Student: The target is an acyl carrier protein from Actinomycetes.

Target sequence: MPPSEAVEPAPAAQANNEGDDVVDRPTARAIRSDLQSDLARVLYCDETDLSDDATFVELGLDSILGLEFLASINARYGIRENIDAVYEHPTLAQLTQYLAQRVSAQAGDR

Starting minibinder: SSAEVDRLFDEFERVLDENPDLSELIRAEVLFNRYYRRVMAGEAGAGEEDELSGEEREFLRRFADRLRRLLDELPEPPEEMIRLLERLRRAIQ

This is the structural model for those sequences.
């Protein structure tokens, strides 16, 4: 009873050695952790106090601390977002999702 | 009135867009305070926003004071922004 020919391994991803072979990690998880750490430092609070769904303003972020938070993000990921990124994505969950897409898009060009 | 304050924030943002070399700190101050005002409206239950509450007036007064200090540090602050700030102060009396 020979099995049908189903030995096609491998999704196309294996057959496509992306030229850069640089393996992307779970970028969103790493970004989320980085943002939580930076936000806690900027707000002078414990990381456990930072809900994913609370807005930065509800957590106590003001314009000055928001710019410091933004500067950390830009330096860490080599990007140049302005304050609108924080204004338009005002929670850790939303900002993480945005930055994961932003960083992934830059890496994917290679 | 609440509607007048919203129109003033629209005007603040227009002046920021017309002056892109203006300090990003001033831009952040306007945007973050407009955002916080939206949060306060959501917490207040949205059904009573015709008049400004005492809490909203105090918040806007503090915003106006901070924005004035930032503008005073500029060598040539936009005159239109100074006039908008004066209108804001009158609107929150």
């Amino acid at each position: 009873m020979p099995p049908s020919e189903a030995v096609e391994p491998a999704p196309a991803a294996q057959a496509n050695n992306e030229g850069d072979d640089v393996v992307d990690r779970p970028t969103a998880r790493a970004i989320r952790s980085d943002l939580q750490s930076d936000l806690a430092r900027v707000l002078y609070c414990d990381e456990t106090d930072l809900s994913d769904d609370a807005t930065f303003v509800e957590l106590g972020l003001d314009s000055i601390l928001g710019l410091e938070f933004l500067a950390s993000i830009n330096a860490r990921y080599g990007i140049r977002e302005n304050i609108d990124a924080v204004y338009e994505h005002p929670t850790l969950a939303q900002l993480t999702q945005y930055l994961a897409q932003r960083v992934s898009a830059q890496a994917g060009d290679r | 009135s609440s509607a007048e304050v919203d129109r003033l924030f629209d005007e603040f943002e227009r002046v920021l867009d017309e002056n892109p070399d203006l300090s990003e700190l001033i831009r952040a101050e306007v945007l973050f305070n407009r955002y916080y005002r939206r949060v306060m409206a959501g917490e207040a239950g949205a059904g009573e926003e015709d008049e400004l509450s005492g809490e909203e007036r105090e918040f806007l007064r503090r915003f106006a004071d901070r924005l004035r200090r930032l503008l005073d540090e500029l060598p040539e602050p936009p005159e239109e922004m100074i006039r908008l700030l004066e209108r804001l102060r009158r609107a929150i009396q």

Tutor: Every structure and outcome here is a model's prediction of the interface, with nothing measured in a lab.

Student: Binder Glu29 hydrogen-bonds to target Ser63, while binder Glu43 has no steady contact. Does Glu29Thr+Glu43Arg favour binding or disfavour it?

Tutor: It strongly disfavours predicted binding, and no reliable bound structure emerges. Threonine may be too short to reach target Ser63, though the charge reversal at 43 could also matter. The starting sequence remains our working design.

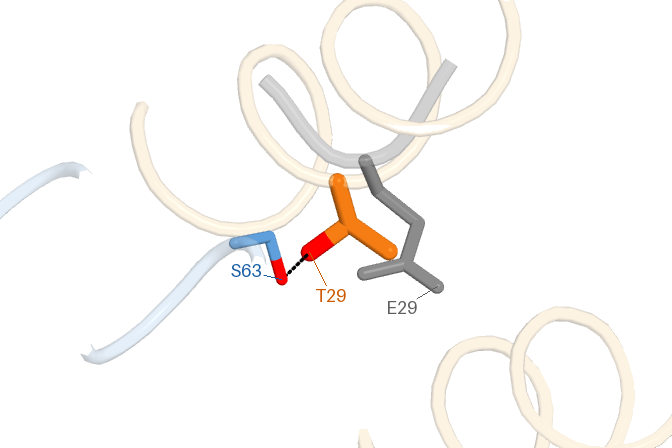
Glu29Thr near target Ser63, with the old side chain gray, the new one orange and target residues blue. These views use one predicted model apiece and draw its polar contacts as dashes; the description keeps to bonds found in a majority of the models.

Student: Would Glu29Leu+Tyr35Asp help or hurt? Binder Tyr35 rests on target Thr55, Val57, Tyr87 and Pro90.

Tutor: It is predicted to hurt badly, leaving the binder's placement uncertain. Leucine's side chain cannot hydrogen-bond, and aspartate would bring charge to a largely nonpolar patch. We drop both.

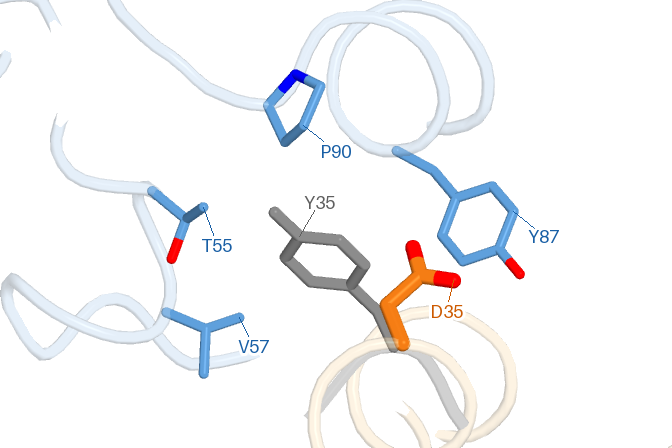
Tyr35Asp overlaid on the earlier pose, beside target Thr55, Val57, Tyr87 and Pro90.

Student: Binder Phe32 sits among target Val57, Leu61, Asp62, Ser63, Ile83 and Val86. If we make Phe32Tyr+Tyr35Asn, do we lose affinity?

Tutor: No, predicted affinity rises greatly, and this becomes the working design. Binder Tyr32 trades target Ile83 and Val86 for Tyr87, which is also Asn35's only partner. Binder Arg27 and Leu31 gain packing against target Ile83 and Asp84, respectively. Perhaps a smaller residue at 35 lets the helix settle better, but the two mutations cannot be judged separately.

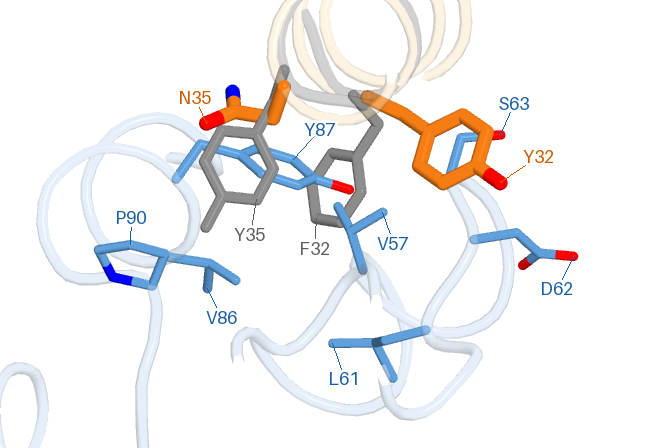
Phe32Tyr+Tyr35Asn among target Val57, Leu61, Asp62, Ser63 and Tyr87.

Student: Does Val5Ile+Tyr36Glu+Val39Lys lose or gain affinity? Binder Val5 makes no lasting contact, Tyr36 touches target Val57, and Val39 touches target Val57 and Glu58.

Tutor: It loses a great deal of predicted affinity, with no dependable docking, so we discard it. Glutamate at 36 may be a poor cover for the nonpolar target Val57, though that is only one candidate.

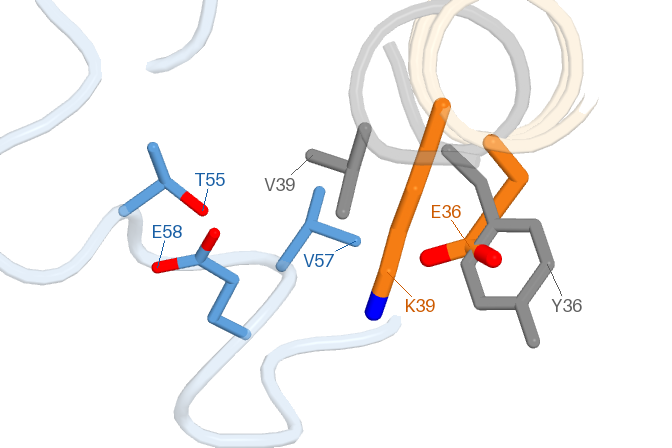
Val39Lys+Tyr36Glu beside target Thr55, Val57 and Glu58.

Student: Binder Arg27 lies against target Ile83 and forms a salt bridge with Asp84. Does Arg27Glu+Glu29Pro+Glu43Lys improve on the working design?

Tutor: No, predicted binding declines sharply and the complex is unresolved. Glutamate at 27 would repel target Asp84, while proline would remove the side chain that bonds to target Ser63 and probably distort the binding helix.

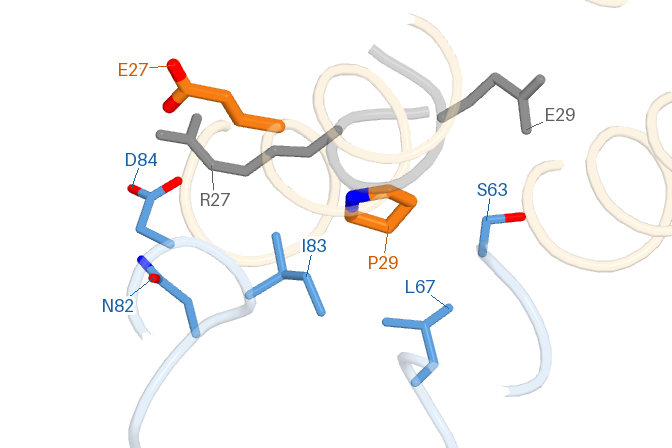
Arg27Glu+Glu29Pro near target Ser63, Ile83 and Asp84.

Student: Binder Leu31 packs against target Asp84 and Tyr87, and Tyr32 against target Val57, Leu61, Asp62, Ser63 and Tyr87. Does Leu31Ile+Tyr32Trp favour binding?

Tutor: It heavily disfavours it in the prediction, which finds no convincing arrangement. Tryptophan may be too large for this site, and isoleucine branches nearer the backbone than leucine, so either could spoil the fit.

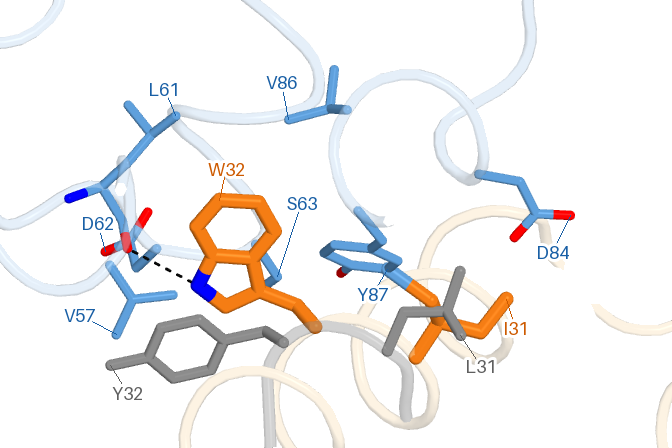
Tyr32Trp+Leu31Ile among target Val57, Leu61, Asp84 and Tyr87.

Student: Binder Glu24 now leans on target Leu67, and Asn35 on target Tyr87. Would Glu24Leu+Asn35Phe help or hurt?

Tutor: It is expected to hurt severely, and the binder has no clear position. Leucine looks a natural partner for target Leu67, so the contacts offer little explanation. A ring restored at 35 might crowd binder Tyr32.

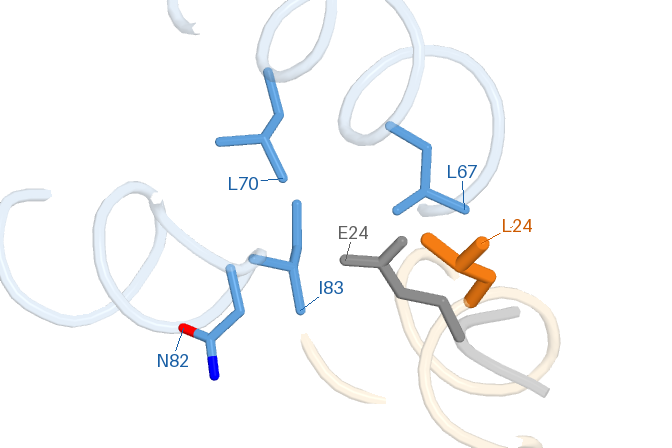
Glu24Leu overlaid on the earlier pose, near target Leu67, Leu70, Asn82 and Ile83.

Student: Binder Leu25 also touches target Leu67. If we make Glu24Ala+Leu25Tyr+Tyr32Ala, do we lose affinity?

Tutor: Yes, predicted affinity falls steeply, without a trustworthy complex. Alanine at 32 removes the ring that fills the middle of the site, a plausible cause, although both mutations near target Leu67 could contribute.

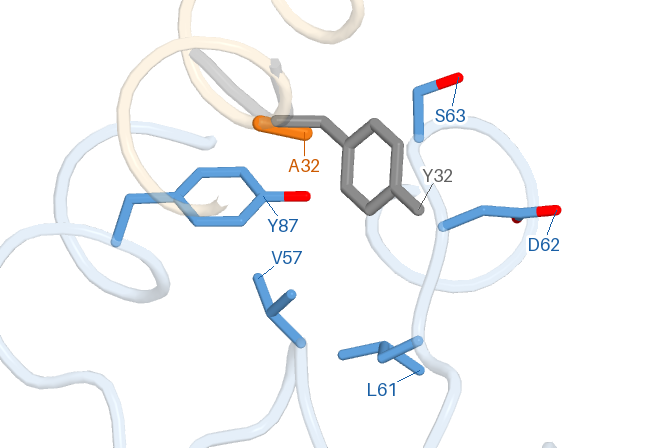
Tyr32Ala overlaid on the earlier pose, among target Val57, Leu61, Asp62, Ser63 and Tyr87.

Student: Does Glu29Tyr+Leu31Val+Glu43Arg lose or gain affinity? It replaces the binder's hydrogen bond partner for target Ser63 and the leucine against target Asp84 and Tyr87.

Tutor: The predicted loss is large, and the docking is unreliable. Tyrosine may be too bulky beside target Ser63, and valine too short to replace leucine.

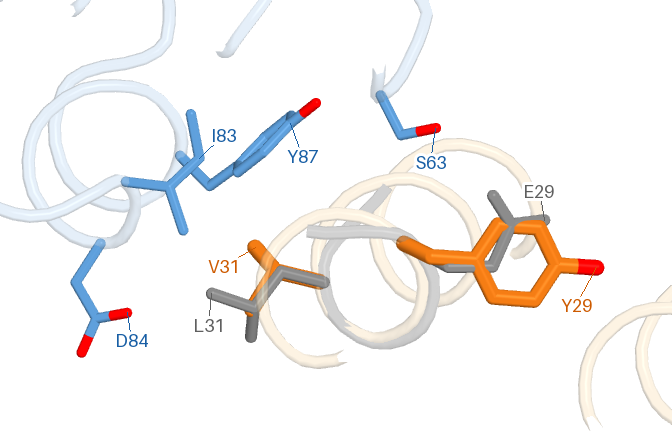
Leu31Val+Glu29Tyr overlaid on the earlier pose, near target Ser63, Ile83, Asp84 and Tyr87.

Student: Does Glu24Asp+Leu31Arg+Tyr32Phe improve binding? The old residues touch target Leu67, Asp84 and the patch from Val57 to Tyr87.

Tutor: No, predicted binding is far poorer, with no settled pose. Arginine could in principle pair with target Asp84, but that may not repay the loss of leucine's packing. Phe32Tyr+Tyr35Asn remains the working design.

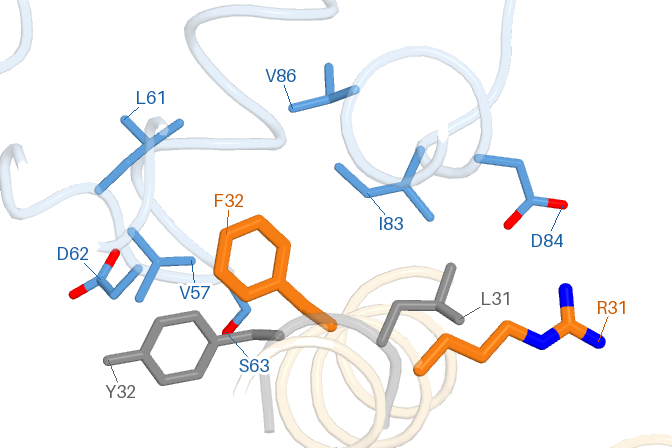
Tyr32Phe+Leu31Arg near target Val57, Leu61, Ile83 and Asp84.

Student: Binder Ser2 has no steady contact, while Tyr36 and Val39 still cover target Val57, with Val39 also on Glu58. Does Ser2Ala+Tyr36Leu+Val39Phe favour binding or disfavour it?

Tutor: It favours predicted binding, and we carry all three forward. Binder Ala2 remains uninvolved, Leu36 only grazes target Val57, and Phe39 rests on target Glu58. Elsewhere, binder Arg34 gains a salt bridge to target Glu88 and Asn35 a hydrogen bond to the backbone of target Tyr87, although binder Glu13 approaches Glu88's like charge. The benefit may come indirectly from those new bonds.

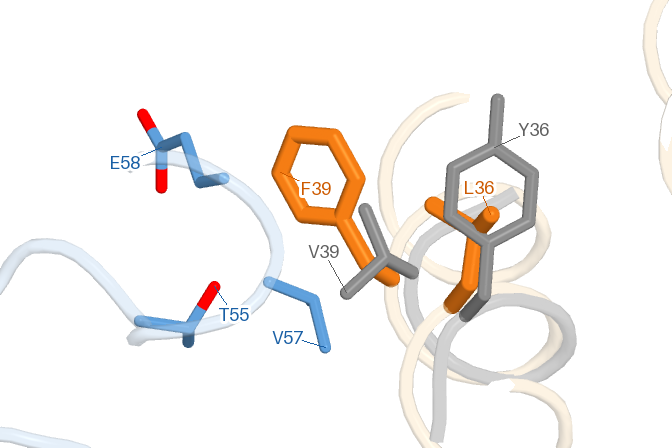
Val39Phe+Tyr36Leu beside target Thr55, Val57 and Glu58.

Student: Binder Ala28 nestles against target Ser63, Leu67 and Ile83, and Leu31 still meets target Asp84 and Tyr87. Would Ala28Val+Leu31Ala help or hurt?

Tutor: It should hurt greatly, by the prediction, and no credible complex forms. Valine probably crowds a spot sized for a methyl group, while alanine at 31 would leave a gap.

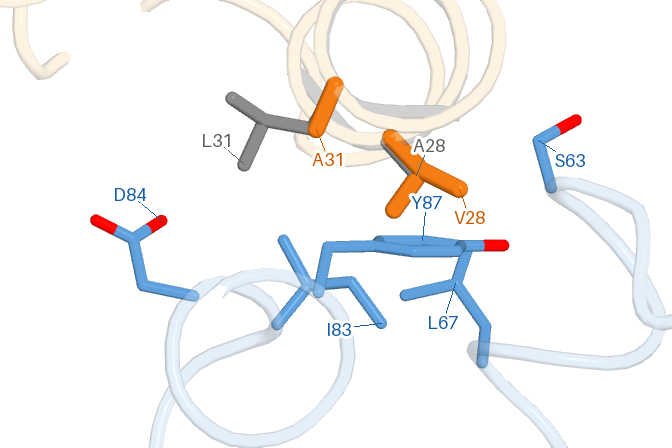
Ala28Val+Leu31Ala overlaid on the earlier pose, near target Ser63, Leu67, Ile83, Asp84 and Tyr87.

Student: Binder Phe39 touches target Glu58, whereas binder Glu49 and Phe59 make no regular contact. If we make Phe39Glu+Glu49Ala+Phe59Ala, do we lose affinity?

Tutor: No, we gain predicted affinity, and this is the new working design. Binder Glu39 hydrogen-bonds to target Thr55 and packs against Thr55 and Val57. That may outweigh its nearness to the negative target Glu58 and binder Asn35's lost packing on target Tyr87. Neither alanine contacts the target, but both could act through the binder's fold.

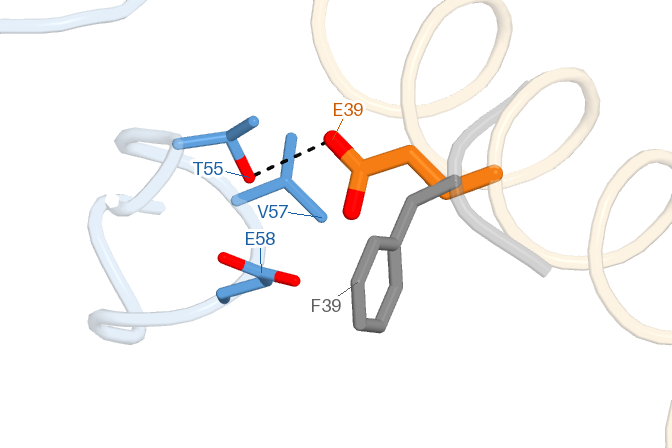
Phe39Glu beside target Thr55, Val57 and Glu58.

Student: Does Glu24Gln+Arg27Lys+Tyr32His lose or gain affinity? Binder Glu24 meets target Leu67, Arg27 meets target Ile83 and Asp84, and Tyr32 now meets target Val57, Leu61, Asp62 and Tyr87.

Tutor: It loses predicted affinity, so we set it aside. Binder Lys27 preserves both contacts, but Gln24 merely brushes target Leu67, Asn82 and Ile83. Binder His32 keeps target Val57 and Tyr87 and hydrogen-bonds to Leu61's backbone, yet stops packing on Leu61 and Asp62. Thinner packing is a likely reason.

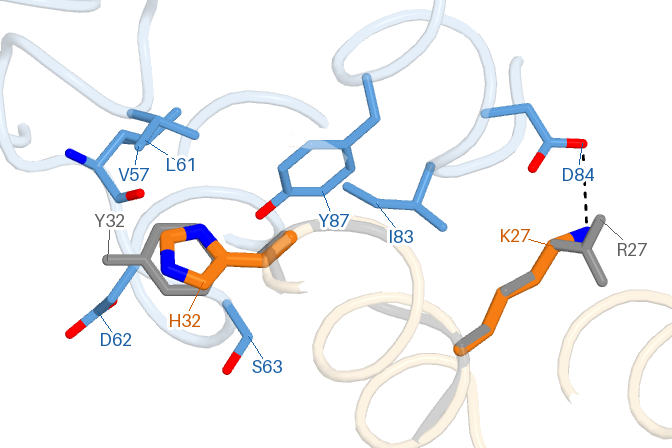
Tyr32His+Arg27Lys near target Val57, Leu61, Ile83, Asp84 and Tyr87.

Student: With binder Leu31 and Tyr32 both against target Tyr87, and Leu31 also on Asp84, does Leu31Arg+Tyr32Phe improve this working design?

Tutor: No, predicted binding declines markedly. Binder Arg31 does bridge to target Asp84 while touching Tyr87, and Phe32 keeps tyrosine's partners and adds target Ser63. However, binder Arg34 loses its bridge to target Glu88, and Leu25 its contact with target Ser63. A new salt bridge may cost more elsewhere than it brings.

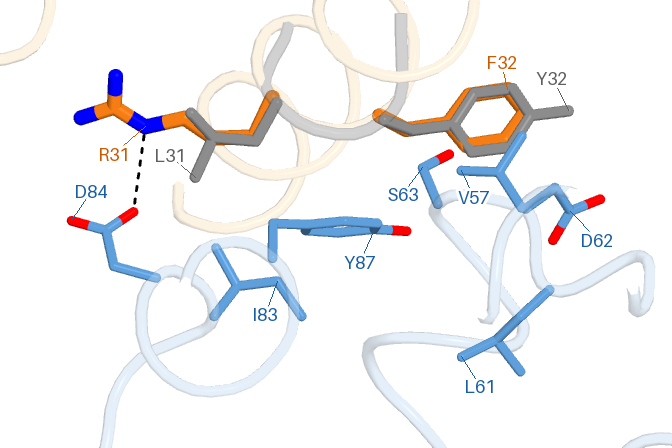
Tyr32Phe+Leu31Arg among target Val57, Ser63, Asp84 and Tyr87.

Student: Does Arg27Lys+Leu31Arg+Asn35Ile favour binding? Binder Arg27 and Leu31 both engage target Asp84, and Asn35 bonds to the backbone of target Tyr87.

Tutor: It strongly disfavours modelled binding. Binder Arg31 pairs with target Asp84, while Lys27 keeps only target Ile83. Binder Ile35 packs on target Val57 and Tyr87 without the hydrogen bond, and Tyr32 adds target Ser63. Binder Arg34 again loses target Glu88, so arginine at 31 may be upsetting the neighbouring charge pairs.

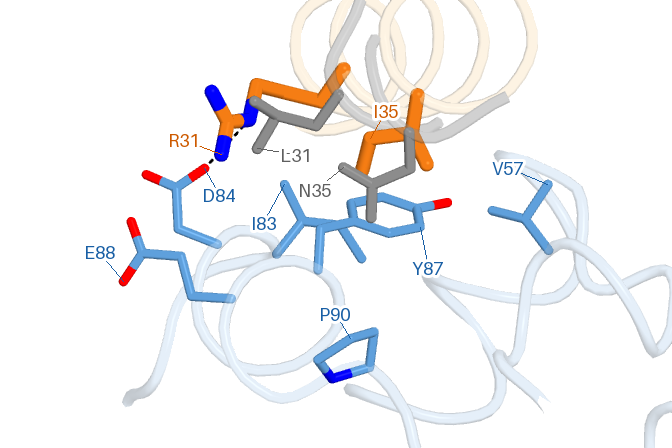
Leu31Arg+Asn35Ile near target Val57, Asp84, Tyr87 and Glu88.

Student: Binder Glu13 sits near target Glu88, Arg34 pairs with it, and Glu24 touches target Leu67. Would Glu13Leu+Glu24Asp+Arg34Tyr help or hurt?

Tutor: It hurts predicted binding. Binder Asp24 still reaches target Leu67, but Leu13 and Tyr34 make no steady contact, and Asn35 loses its hydrogen bond. Relieving the repulsion apparently cannot make up for losing that bond and the salt bridge.

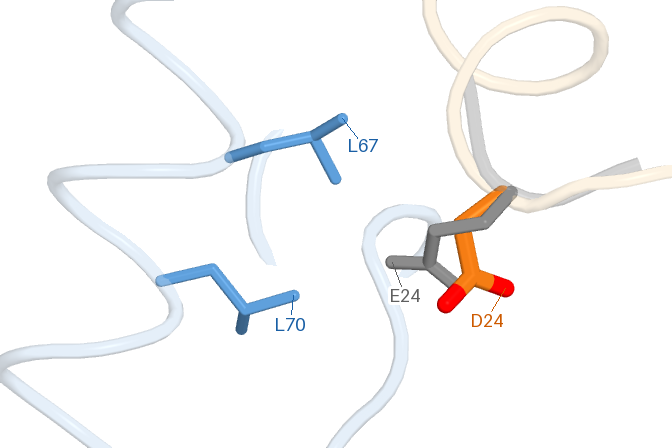
Glu24Asp beside target Leu67 and Leu70.

Student: If we make Tyr32Lys+Asn35Leu, replacing the binder's central ring and its bond to target Tyr87's backbone, do we lose affinity?

Tutor: Yes, computed affinity falls a long way. Binder Lys32 retains only target Asp62 and Tyr87, and Leu35 rests on target Val57 and Pro90. Binder Leu25 gains target Ile64, but Arg34's bridge disappears. A flexible charged chain probably fills this site less well than a ring, and leucine cannot supply asparagine's bond.

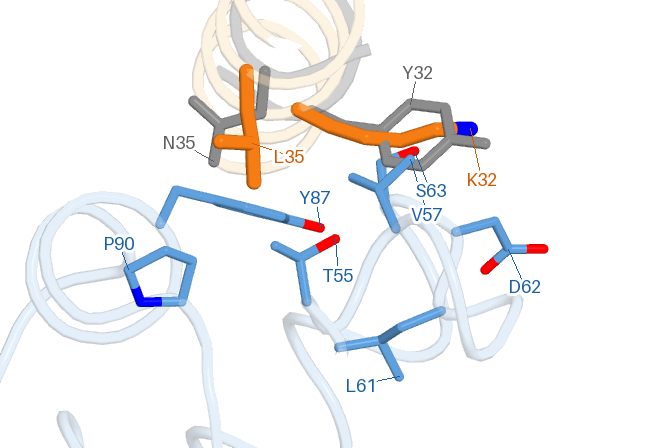
Tyr32Lys+Asn35Leu among target Val57, Asp62, Tyr87 and Pro90.

Student: Binder Leu31 packs on target Asp84 and Tyr87, Leu36 now packs on target Val57, and Arg66 skims target Ser63 and Ile64. Does Leu31Gly+Leu36Ala+Arg66Leu lose or gain affinity?

Tutor: It loses heavily in predicted affinity, with no well-defined complex. Trimming both leucines removes packing surface, and glycine may also loosen the helix.

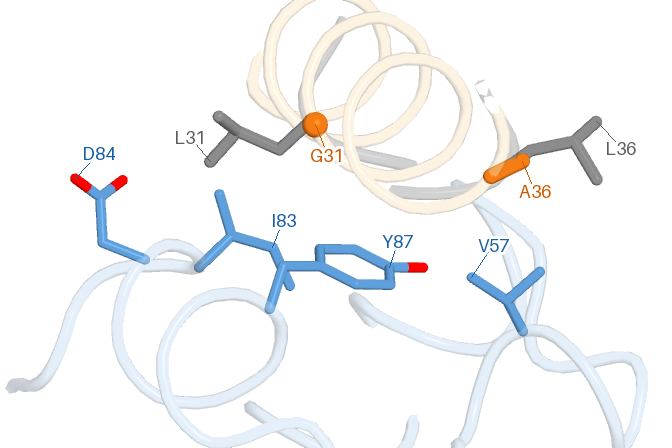
Leu31Gly+Leu36Ala overlaid on the earlier pose, near target Val57, Ile83, Asp84 and Tyr87.

Student: Which design comes out best overall?

Tutor: The one carrying Ser2Ala+Phe32Tyr+Tyr35Asn+Tyr36Leu+Val39Glu+Glu49Ala+Phe59Ala. It is predicted to bind far better than the start, with a confidently modelled interface.

Its sequence: SAAEVDRLFDEFERVLDENPDLSELIRAEVLYNRNLRREMAGEAGAGEADELSGEEREALRRFADRLRRLLDELPEPPEEMIRLLERLRRAIQ

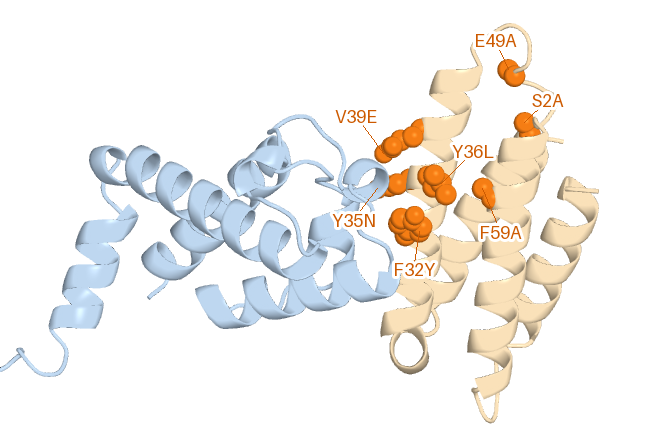
The whole final complex, with the target pale blue, the binder pale orange and side chains that differ from the start as orange spheres.

Student: What does this target want from a binder?

Tutor: The predictions favour one helix, the binder's second, with a closely fitted centre. That means small Ala28 against target Ser63, Leu67 and Ile83, Leu31 against target Asp84 and Tyr87, and Tyr32's ring among target Val57, Leu61, Asp62 and Tyr87. Binder Glu24 and Leu25 cover target Leu67, and Leu36 covers target Val57.

Around that centre they favour well-placed polar groups. Binder Arg27 and Arg34 pair with target Asp84 and Glu88, while binder Glu29, Asn35 and Glu39 hydrogen-bond to target Ser63, Tyr87's backbone and Thr55, respectively.

They argue against replacing binder Glu29 or Leu31, enlarging Ala28, removing or enlarging the ring at 32, putting a greasy side chain at 35, or giving up the positive charges at 27 and 34. Every variant combines several mutations, so these preferences are inferred from combinations, and none is established for a single position alone.